Reading a nanobody interface with Mytilus D-dopachrome decarboxylase

The starting design is a nanobody that lies across a helical surface of its target, D-dopachrome decarboxylase from Mytilus. The structures, and every gain, loss or tie described here, are computational estimates rather than measurements.

Target sequence: MPIVQVTTSLNKGLIPTDFAKKFSAFLAETLDKPIEKITLVITCDALVCNAGDESPFMLISIISIARFNEKDNPGYTDKITTFVKEETKLPGNKVQIVYTDLQPHMAGKGK

Starting nanobody: QVQLQESGGGVVGPGGSLRLACAFSGRISIVLHLAWFRQTPGEERDFVAAIGRFRDRTSYGDFVEGRFTITRDNAKNTVNLQMNFLKPEDTADYYCAASTGVGLREDYDYWGQGTQVTVSS

A model of the two together, with the target as the first chain:
């Protein structure tokens, strides 16, 4: 069930054309979730203001069941920001991640 | 593009040990699994061992029988195969491979040149 939303001021042309597929596979492995359970949405060319600054930035919201907690989250952050830096050149201090630990009854999917 | 370079092959007597190493480079962010395969002339490649890059999970081919151990060092971008109690039937070319997919044993996209292991009787 991981639902992943990426919002970035980066232009779409500055991101590898296969970024969504590669990031999805990376997240499936990193979070130990089946790839078929991952939904990733990427919004590029957004107007982002962080700390009063409009320089390039990336926001990542990750919602998942039974993965996010105080012990594991720092490791996820380290791996995700490293991936993003290698793929987009954004340094880690330009990437912000919000984890939402979700109870199973809070999620639904159409039949 | 991912590049792989094997080293550590050689000749050893039965019951001996060797340690293979593989260095990976290039677009390493997309590498999710690392594996060793082996091939003897005229045969298909056999799966030897695999390890997850970001999670501690491993898989071994049945013929390994606890004799080999795969390890990784993400700081150095290397994967190693410790081979103990070597038998003549372990003689083969050993290949390092990398996958960008989620399966531990399936669809390896990038391959090294191979390193020869010879176990003389």
């Amino acid at each position: 069930m991981p639902i992943v939303q990426v919002t970035t001021s980066l232009n779409k042309g500055l991101i590898p054309t296969d970024f969504a597929k590669k990031f999805s596979a990376f997240l499936a492995e990193t979070l130990d979730k089946p790839i078929e359970k991952i939904t990733l949405v990427i919004t590029c060319d957004a107007l982002v203001c962080n700390a009063g600054d409009e320089s390039p930035f990336m926001l990542i919201s990750i919602i998942s069941i039974a993965r996010f907690n105080e012990k594991d989250n720092p490791g996820y952050t380290d791996k995700i920001t490293t991936f993003v830096k290698e793929e987009t050149k954004l340094p880690g201090n330009k990437v912000q991640i919000v984890y939402t630990d979700l109870q199973p009854h809070m999620a639904g999917k159409g039949k | 593009q991912v590049q792989l370079q094997e080293s550590g092959g050689g000749v050893v007597g039965p019951g001996g040990s060797l340690r293979l190493a593989c260095a990976f480079s290039g677009r390493i962010s997309i590498v999710l699994h690392l594996a060793w395969f082996r091939q003897t002339p005229g045969e298909e490649r056999d799966f030897v061992a695999a390890i997850g890059r970001f999670r501690d999970r491993t898989s071994y081919g049945d013929f390994v029988e606890g004799r080999f151990t795969i390890t990784r060092d993400n700081a150095k971008n290397t994967v190693n195969l410790q081979m103990n109690f070597l038998k003549p039937e372990d003689t083969a070319d050993y290949y390092c491979a990398a996958s960008t997919g989620v399966g531990l044993r399936e669809d390896y996209d990038y391959w090294g040149q191979g390193t020869q292991v010879t176990v003389s009787s």

Numbering is sequential along each chain, rather than by an antibody scheme, and every substitution is in the binder.

The binder's CDR1 stretches from target Asp18, Glu86 and Glu87 across to target Ala25, Phe26 and Glu29. CDR2 meets target Phe26, Glu29, Asp32 and Lys79, while CDR3 reaches target Lys22, Ala25 and Ile35. This design is the first running best, and each variant is built on and compared with the running best of the moment.

Variant 1. Arg57→Gly removes a CDR2 side chain that forms a salt bridge with target Glu29. With it applied, predicted binding is reduced. Glycine makes no lasting contact, binder His33 stops packing on target Glu29, and backbone hydrogen bonds to target Glu86 and Lys79 disappear. The arginine probably steadies the wider interface as well as pairing charges.

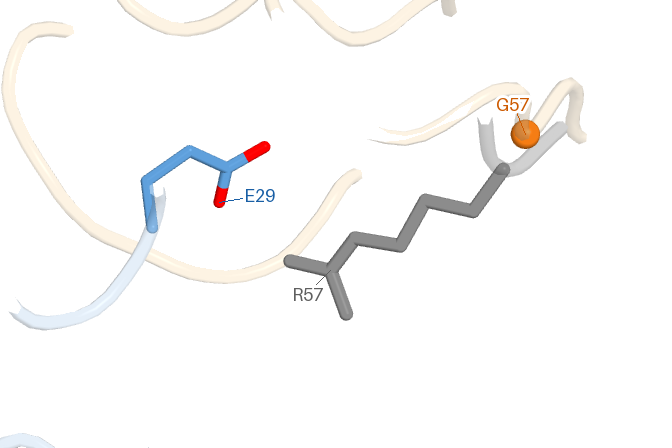
Arg57→Gly beside target Glu29, with the old side chain gray, the new one orange and target residues blue. Only one of the repeated predictions is pictured each time, with dashes for its possible hydrogen bonds; the text counts only contacts that most of the models share.

Variant 2. Leu32→Trp replaces a CDR1 residue that packs against target Ala25, Phe26 and Glu29. What it produces is much weaker predicted binding. No reliable binding position emerges, plausibly because the indole ring is too bulky for the space leucine fills.

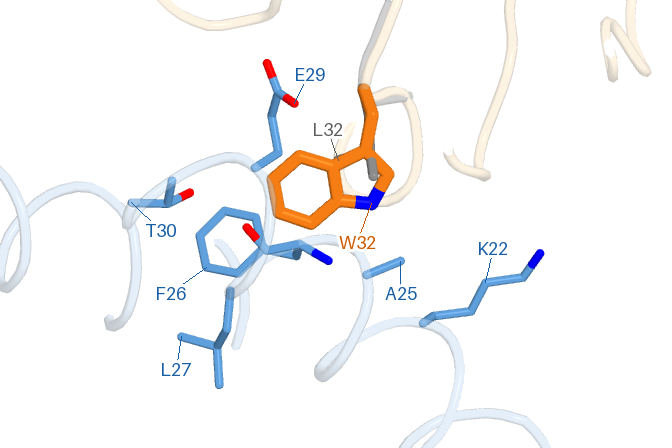
Leu32→Trp overlaid on the earlier pose, near target Ala25, Phe26 and Glu29.

Variant 3. In Ile28→Leu + Ile30→Pro + Phe54→Pro, Ile28 only grazes target Glu86, Ile30 rests on target Lys22, and Phe54 packs on target Phe26 and Lys79, also hydrogen-bonding to the latter through its backbone. Predicted affinity falls steeply. The binder's placement becomes uncertain. Prolines may distort both loops, but no single substitution can be blamed.

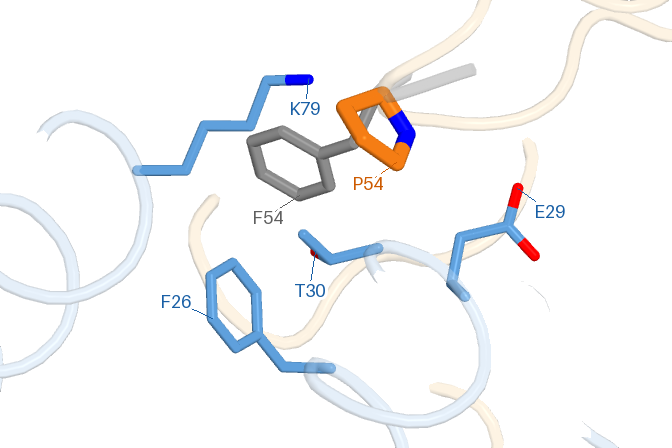
Phe54→Pro overlaid on the earlier pose, near target Phe26 and Lys79.

Variant 4. Here Ser29→Asp + Ile30→Val + Arg57→Gly is examined. Ser29 packs on target Phe83, Glu86 and Glu87 and hydrogen-bonds to both glutamates, Ile30 touches target Lys22, and Arg57 pairs with target Glu29. Computed binding is greatly diminished, and no dependable complex results. Arg57→Gly is already unfavorable alone, and an aspartate facing glutamates may add repulsion.

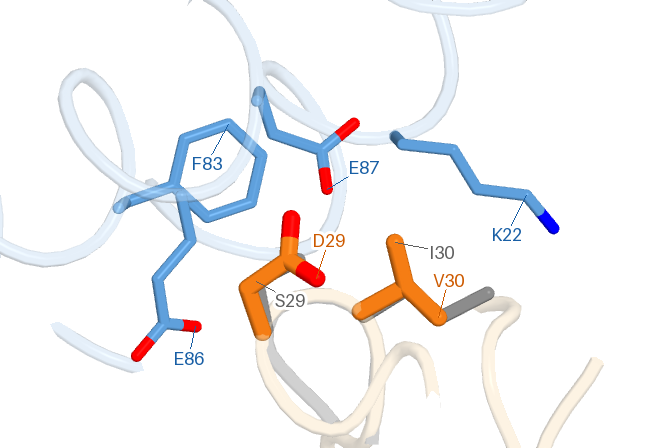
Ser29→Asp + Ile30→Val overlaid on the earlier pose, near target Lys22, Phe83, Glu86 and Glu87.

Variant 5. His33→Phe + Gly52→Ser + Asp107→Gly spans all three CDRs. His33 packs on and hydrogen-bonds to target Glu29, Gly52 just brushes it, and Asp107 has no persistent partner. This binder is predicted to stick better and becomes the running best, with all three substitutions carried forward. Phe33 keeps the packing on target Glu29, Ser52 supplies a hydrogen bond to it, and Gly107 makes no contact. Sharing those jobs may suit glutamate's nonpolar stem and charged tip, though the credit cannot be divided.

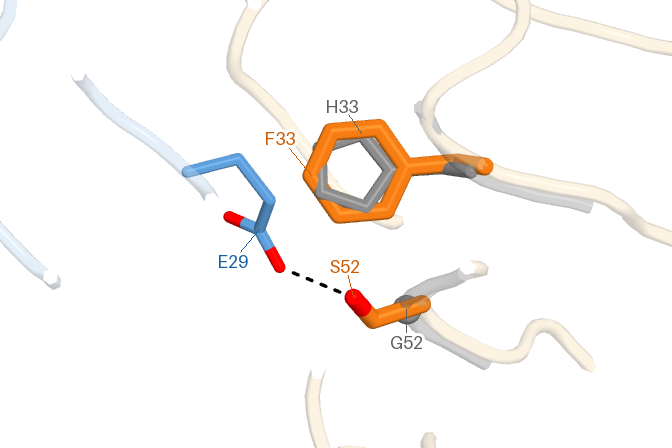
His33→Phe + Gly52→Ser around target Glu29.

Variant 6. Arg27→Asn alters the CDR1 residue that forms salt bridges with target Asp18 and Glu87. With it applied, modelled binding is sharply reduced. The binder finds no settled position, probably because short, neutral asparagine cannot link these acidic side chains.

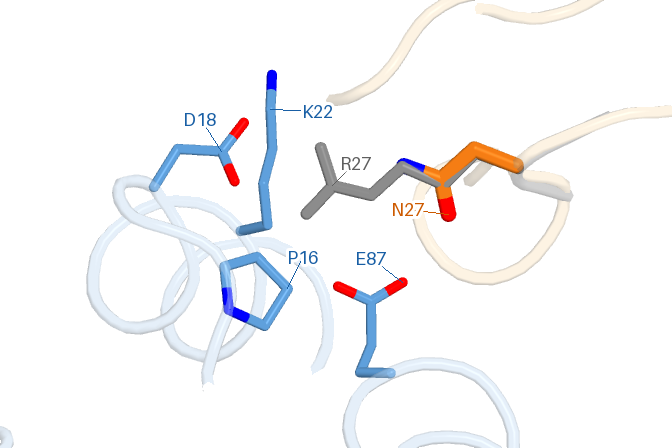
Arg27→Asn overlaid on the earlier pose, near target Asp18 and Glu87.

Variant 7. In Phe54→Val + Gly101→Glu + Glu106→Gly, Phe54 lies against target Phe26 and Lys79, while neither CDR3 residue has a lasting contact. The combination produces tighter predicted binding, and all three substitutions enter the running best. Val54 packs on target Phe26 and Glu29 and retains the backbone hydrogen bond to target Lys79. Glu101 and Gly106 remain without partners. An aromatic ring seems unnecessary at 54, but the source of the gain is unresolved.

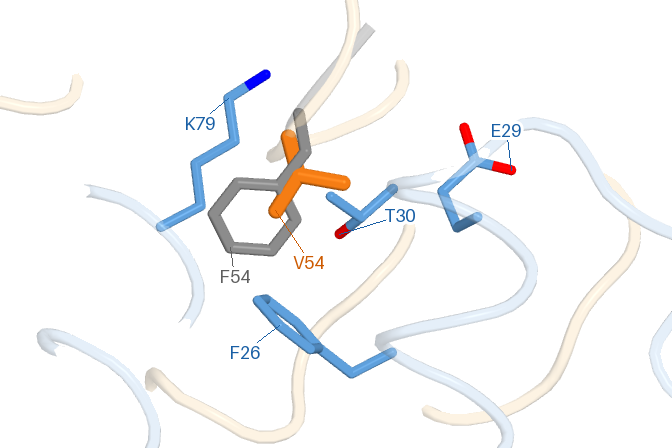
Phe54→Val beside target Phe26, Glu29 and Lys79.

Variant 8. Val54→Leu lengthens the side chain now resting on target Phe26 and Glu29. Predicted affinity stays about level, so the running best keeps valine. Leucine preserves that packing and the backbone hydrogen bond to target Lys79, suggesting some latitude in hydrophobic size here.

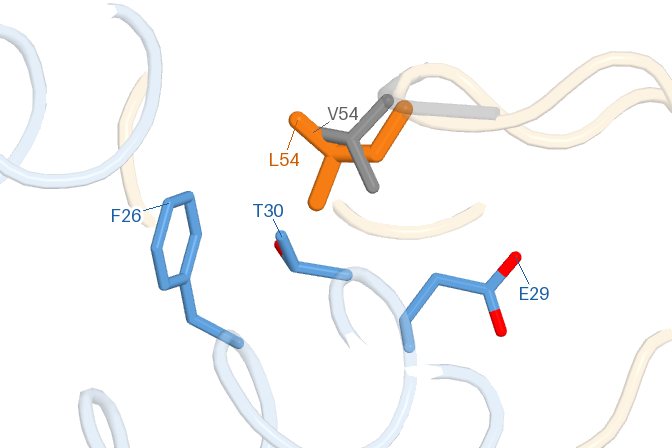
Val54→Leu beside target Phe26, Glu29 and Thr30.

Variant 9. Next comes Arg27→His + Ser29→Tyr + Leu32→Lys. Arg27 bridges target Asp18 and Glu87, Ser29 nestles against target Phe83, Glu86 and Glu87, and Leu32 now packs on target Ala25 and Phe26. Computed binding is severely diminished, with no trustworthy arrangement. Lost salt bridges, crowding at 29 and a charge on a nonpolar patch could each contribute.

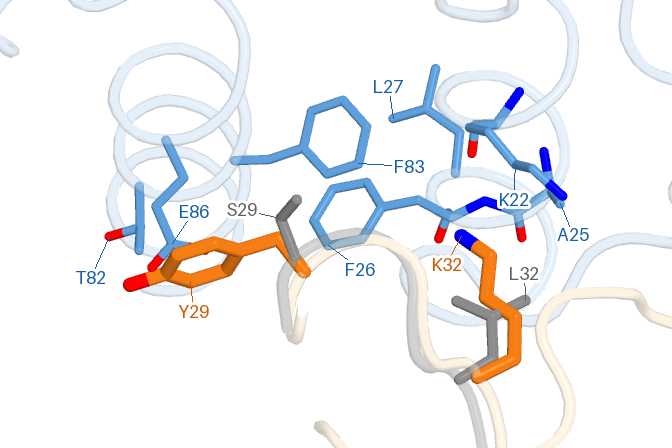
Ser29→Tyr + Leu32→Lys overlaid on the earlier pose, near target Ala25, Phe26, Phe83 and Glu86.

Variant 10. Ile30→Arg changes the CDR1 residue lying against target Lys22. This binder is expected to stick far worse than the running best. Its position is unresolved. Isoleucine probably suits the lysine's hydrocarbon stem, whereas arginine brings extra length and a like charge.

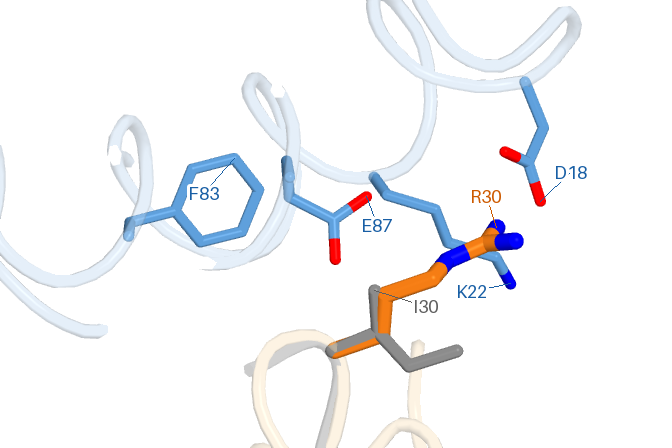
Ile30→Arg overlaid on the earlier pose, near target Asp18, Lys22, Phe83 and Glu87.

Variant 11. Ile30→Asp + Leu32→Arg + Thr100→Lys replaces residues that pack on target Lys22, pack on target Ala25 and Phe26, and hydrogen-bond to target Lys22, respectively. With these applied, predicted binding is heavily reduced. No convincing complex forms. Burying charges at 30 and 32 may be costly, and Lys100 could repel target Lys22.

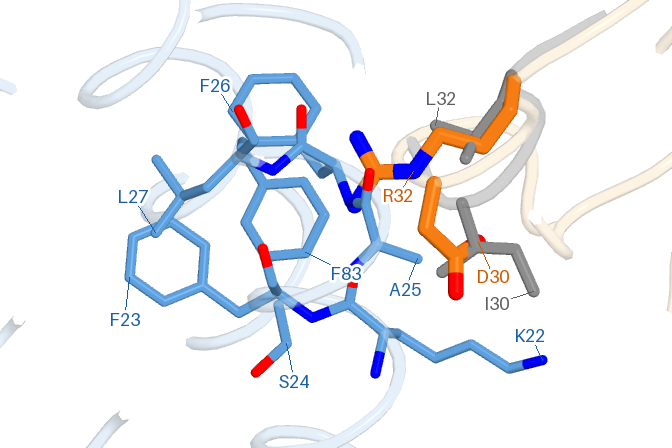
Ile30→Asp + Leu32→Arg overlaid on the earlier pose, near target Lys22, Ala25 and Phe26.

Variant 12. In Ile30→Leu + Leu32→Met + Phe33→Trp, the old residues pack on target Lys22, on target Ala25 and Phe26, and on target Glu29, respectively. The result is much weaker predicted binding. Leu30 keeps its contact, and Met32 trades target Ala25 for Glu29. Trp33 packs on and hydrogen-bonds to target Glu29, which also gains a backbone hydrogen bond from binder Gly103. However, that glutamate loses the binder's Ser52 hydrogen bond, Arg55 packing and Arg57 salt bridge. Added bulk in CDR1 may be displacing CDR2.

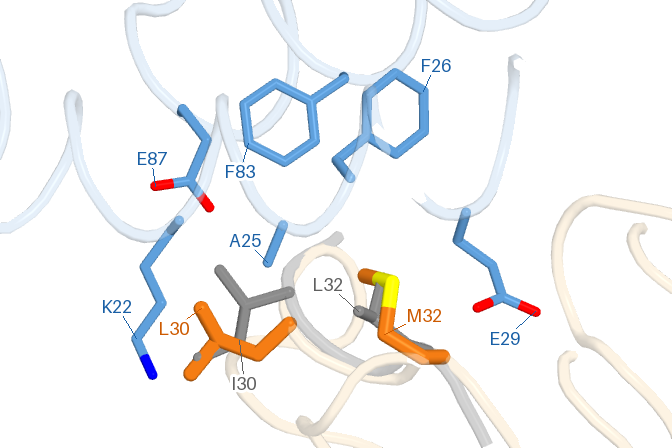
Ile30→Leu + Leu32→Met near target Lys22, Ala25, Phe26 and Glu29.

Variant 13. Phe33→Tyr + Ser52→Thr + Val54→Ala changes three neighbors of target Glu29: Phe33 and Val54 pack on it and Ser52 hydrogen-bonds to it, with Val54 also meeting target Phe26 and Lys79. Predicted affinity drops sharply, and the binder cannot be placed reliably. Perhaps the larger residues crowd the glutamate while alanine leaves target Phe26 poorly covered.

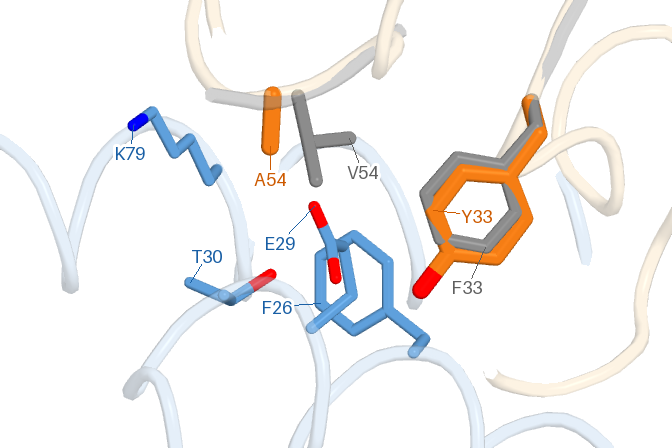
Phe33→Tyr + Val54→Ala overlaid on the earlier pose, near target Phe26, Glu29 and Lys79.

Variant 14. Here Ser29→Arg + Ile30→Asp + Ser52→Arg is examined. Ser29 hydrogen-bonds to target Glu86 and Glu87, Ile30 leans on target Lys22, and Ser52 hydrogen-bonds to target Glu29. Modelled binding is greatly diminished, leaving no credible pose. Each new charge looks complementary, but arginines may not fit where serines sit, and aspartate gives up hydrophobic packing.

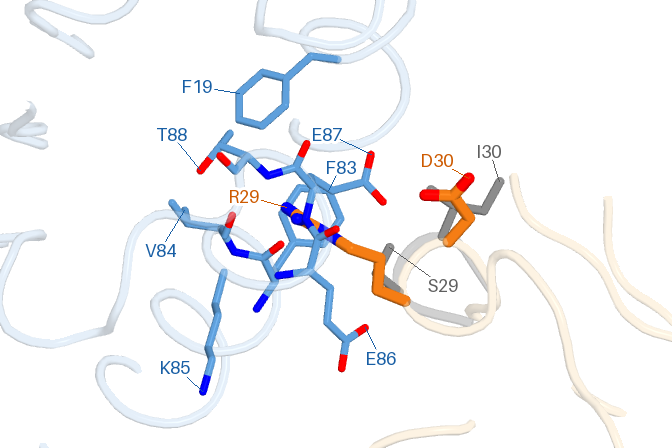
Ser29→Arg + Ile30→Asp overlaid on the earlier pose, near target Phe83, Glu86 and Glu87.

Variant 15. Arg27→Tyr puts an aromatic ring in place of the residue paired with target Asp18 and Glu87. This binder is predicted to stick far worse than the running best. Tyrosine hydrogen-bonds to target Lys22 and Glu87 and packs on the latter, but the salt bridges vanish and binder Ser29 stops packing on target Phe83 and Glu87. Neutral contacts apparently cannot replace the charge pairing.

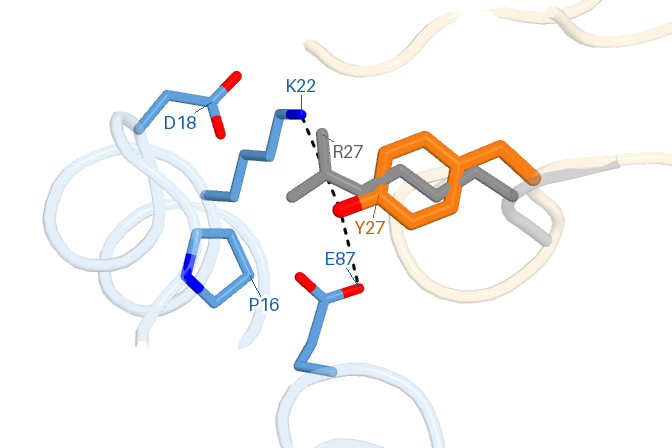
Arg27→Tyr beside target Asp18, Lys22 and Glu87.

Variant 16. Gly107→Pro alters a CDR3 position with no lasting target contact. With it applied, predicted binding is enhanced, and the proline joins the running best. Pro107 also stays clear of the target, but binder Glu101 gains a salt bridge with target Lys22. Proline likely restricts the loop to a shape that presents this glutamate.

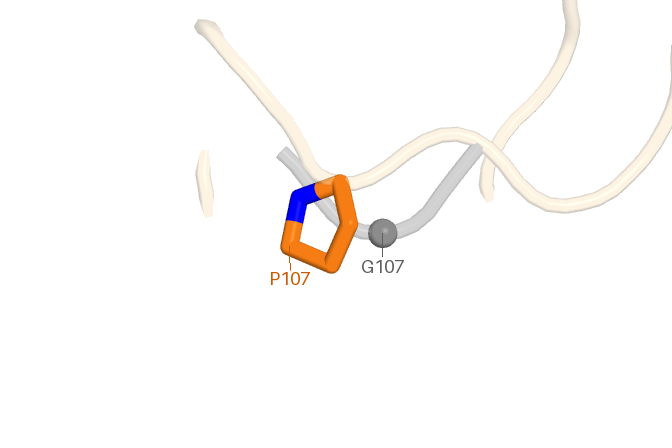
Gly107→Pro, with no target residue close enough to be drawn.

Variant 17. Arg27→Gly deletes the side chain bridging target Asp18 and Glu87. It produces much weaker predicted binding. Glycine holds no contact, binder Ser29 stops packing on target Glu87, and the salt bridge from binder Glu101 to target Lys22 breaks. As with asparagine and tyrosine, the missing positive charge is the likely cause.

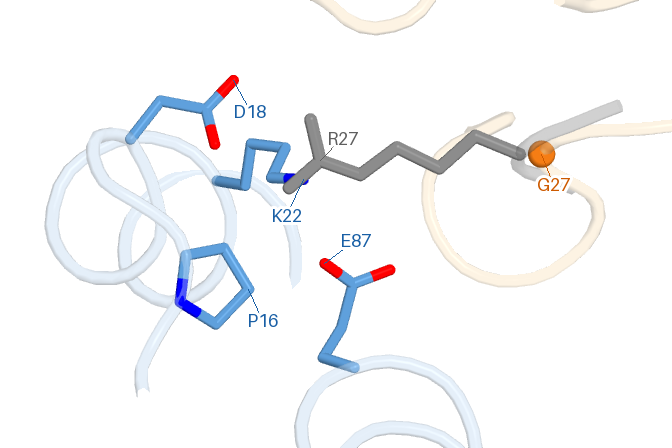
Arg27→Gly near target Asp18, Lys22 and Glu87.

The overall best is variant 16, which has a confidently modelled interface and far better predicted binding than the start. It carries His33→Phe + Gly52→Ser + Phe54→Val + Gly101→Glu + Glu106→Gly + Asp107→Pro.

Final nanobody: QVQLQESGGGVVGPGGSLRLACAFSGRISIVLFLAWFRQTPGEERDFVAAISRVRDRTSYGDFVEGRFTITRDNAKNTVNLQMNFLKPEDTADYYCAASTEVGLRGPYDYWGQGTQVTVSS

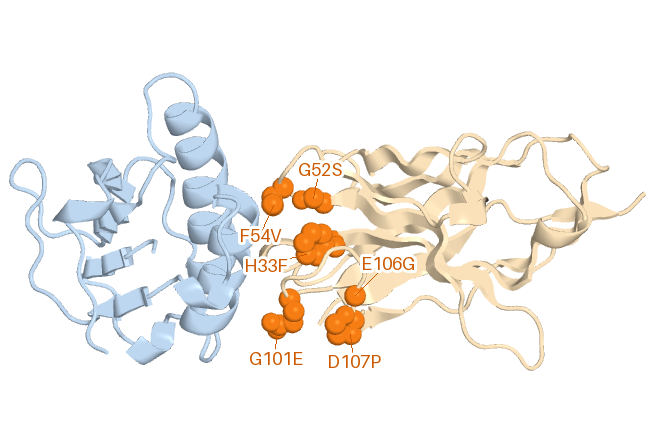
The whole final complex, with the target pale blue, the binder pale orange and side chains that differ from the start as orange spheres.

What does this target want? The predictions favor arginines facing its acidic residues: binder Arg27 at target Asp18 and Glu87, and Arg57 at target Glu29. Binder Arg55, never varied, also pairs with target Glu29 and Asp32. Between these sites, they favor closely fitting hydrophobic residues: binder Ile30 on target Lys22, Leu32 on target Ala25 and Phe26, and valine or leucine at 54 on target Phe26.

The favored design keeps small, hydrogen-bonding serines at binder positions 29 and 52, with Phe33 against target Glu29, although these are only varied in combination. In CDR3, Val102 covers target Ala25 and Ile35, while Thr100 and Glu101 engage target Lys22, apparently helped from a distance by Pro107.

The predictions argue against removing Arg27 or Arg57, putting tryptophan at 32 or arginine at 30 and, less certainly, crowding the serine sites or placing prolines at 30 and 54. Matching charge appears useful only where the side chain also fits.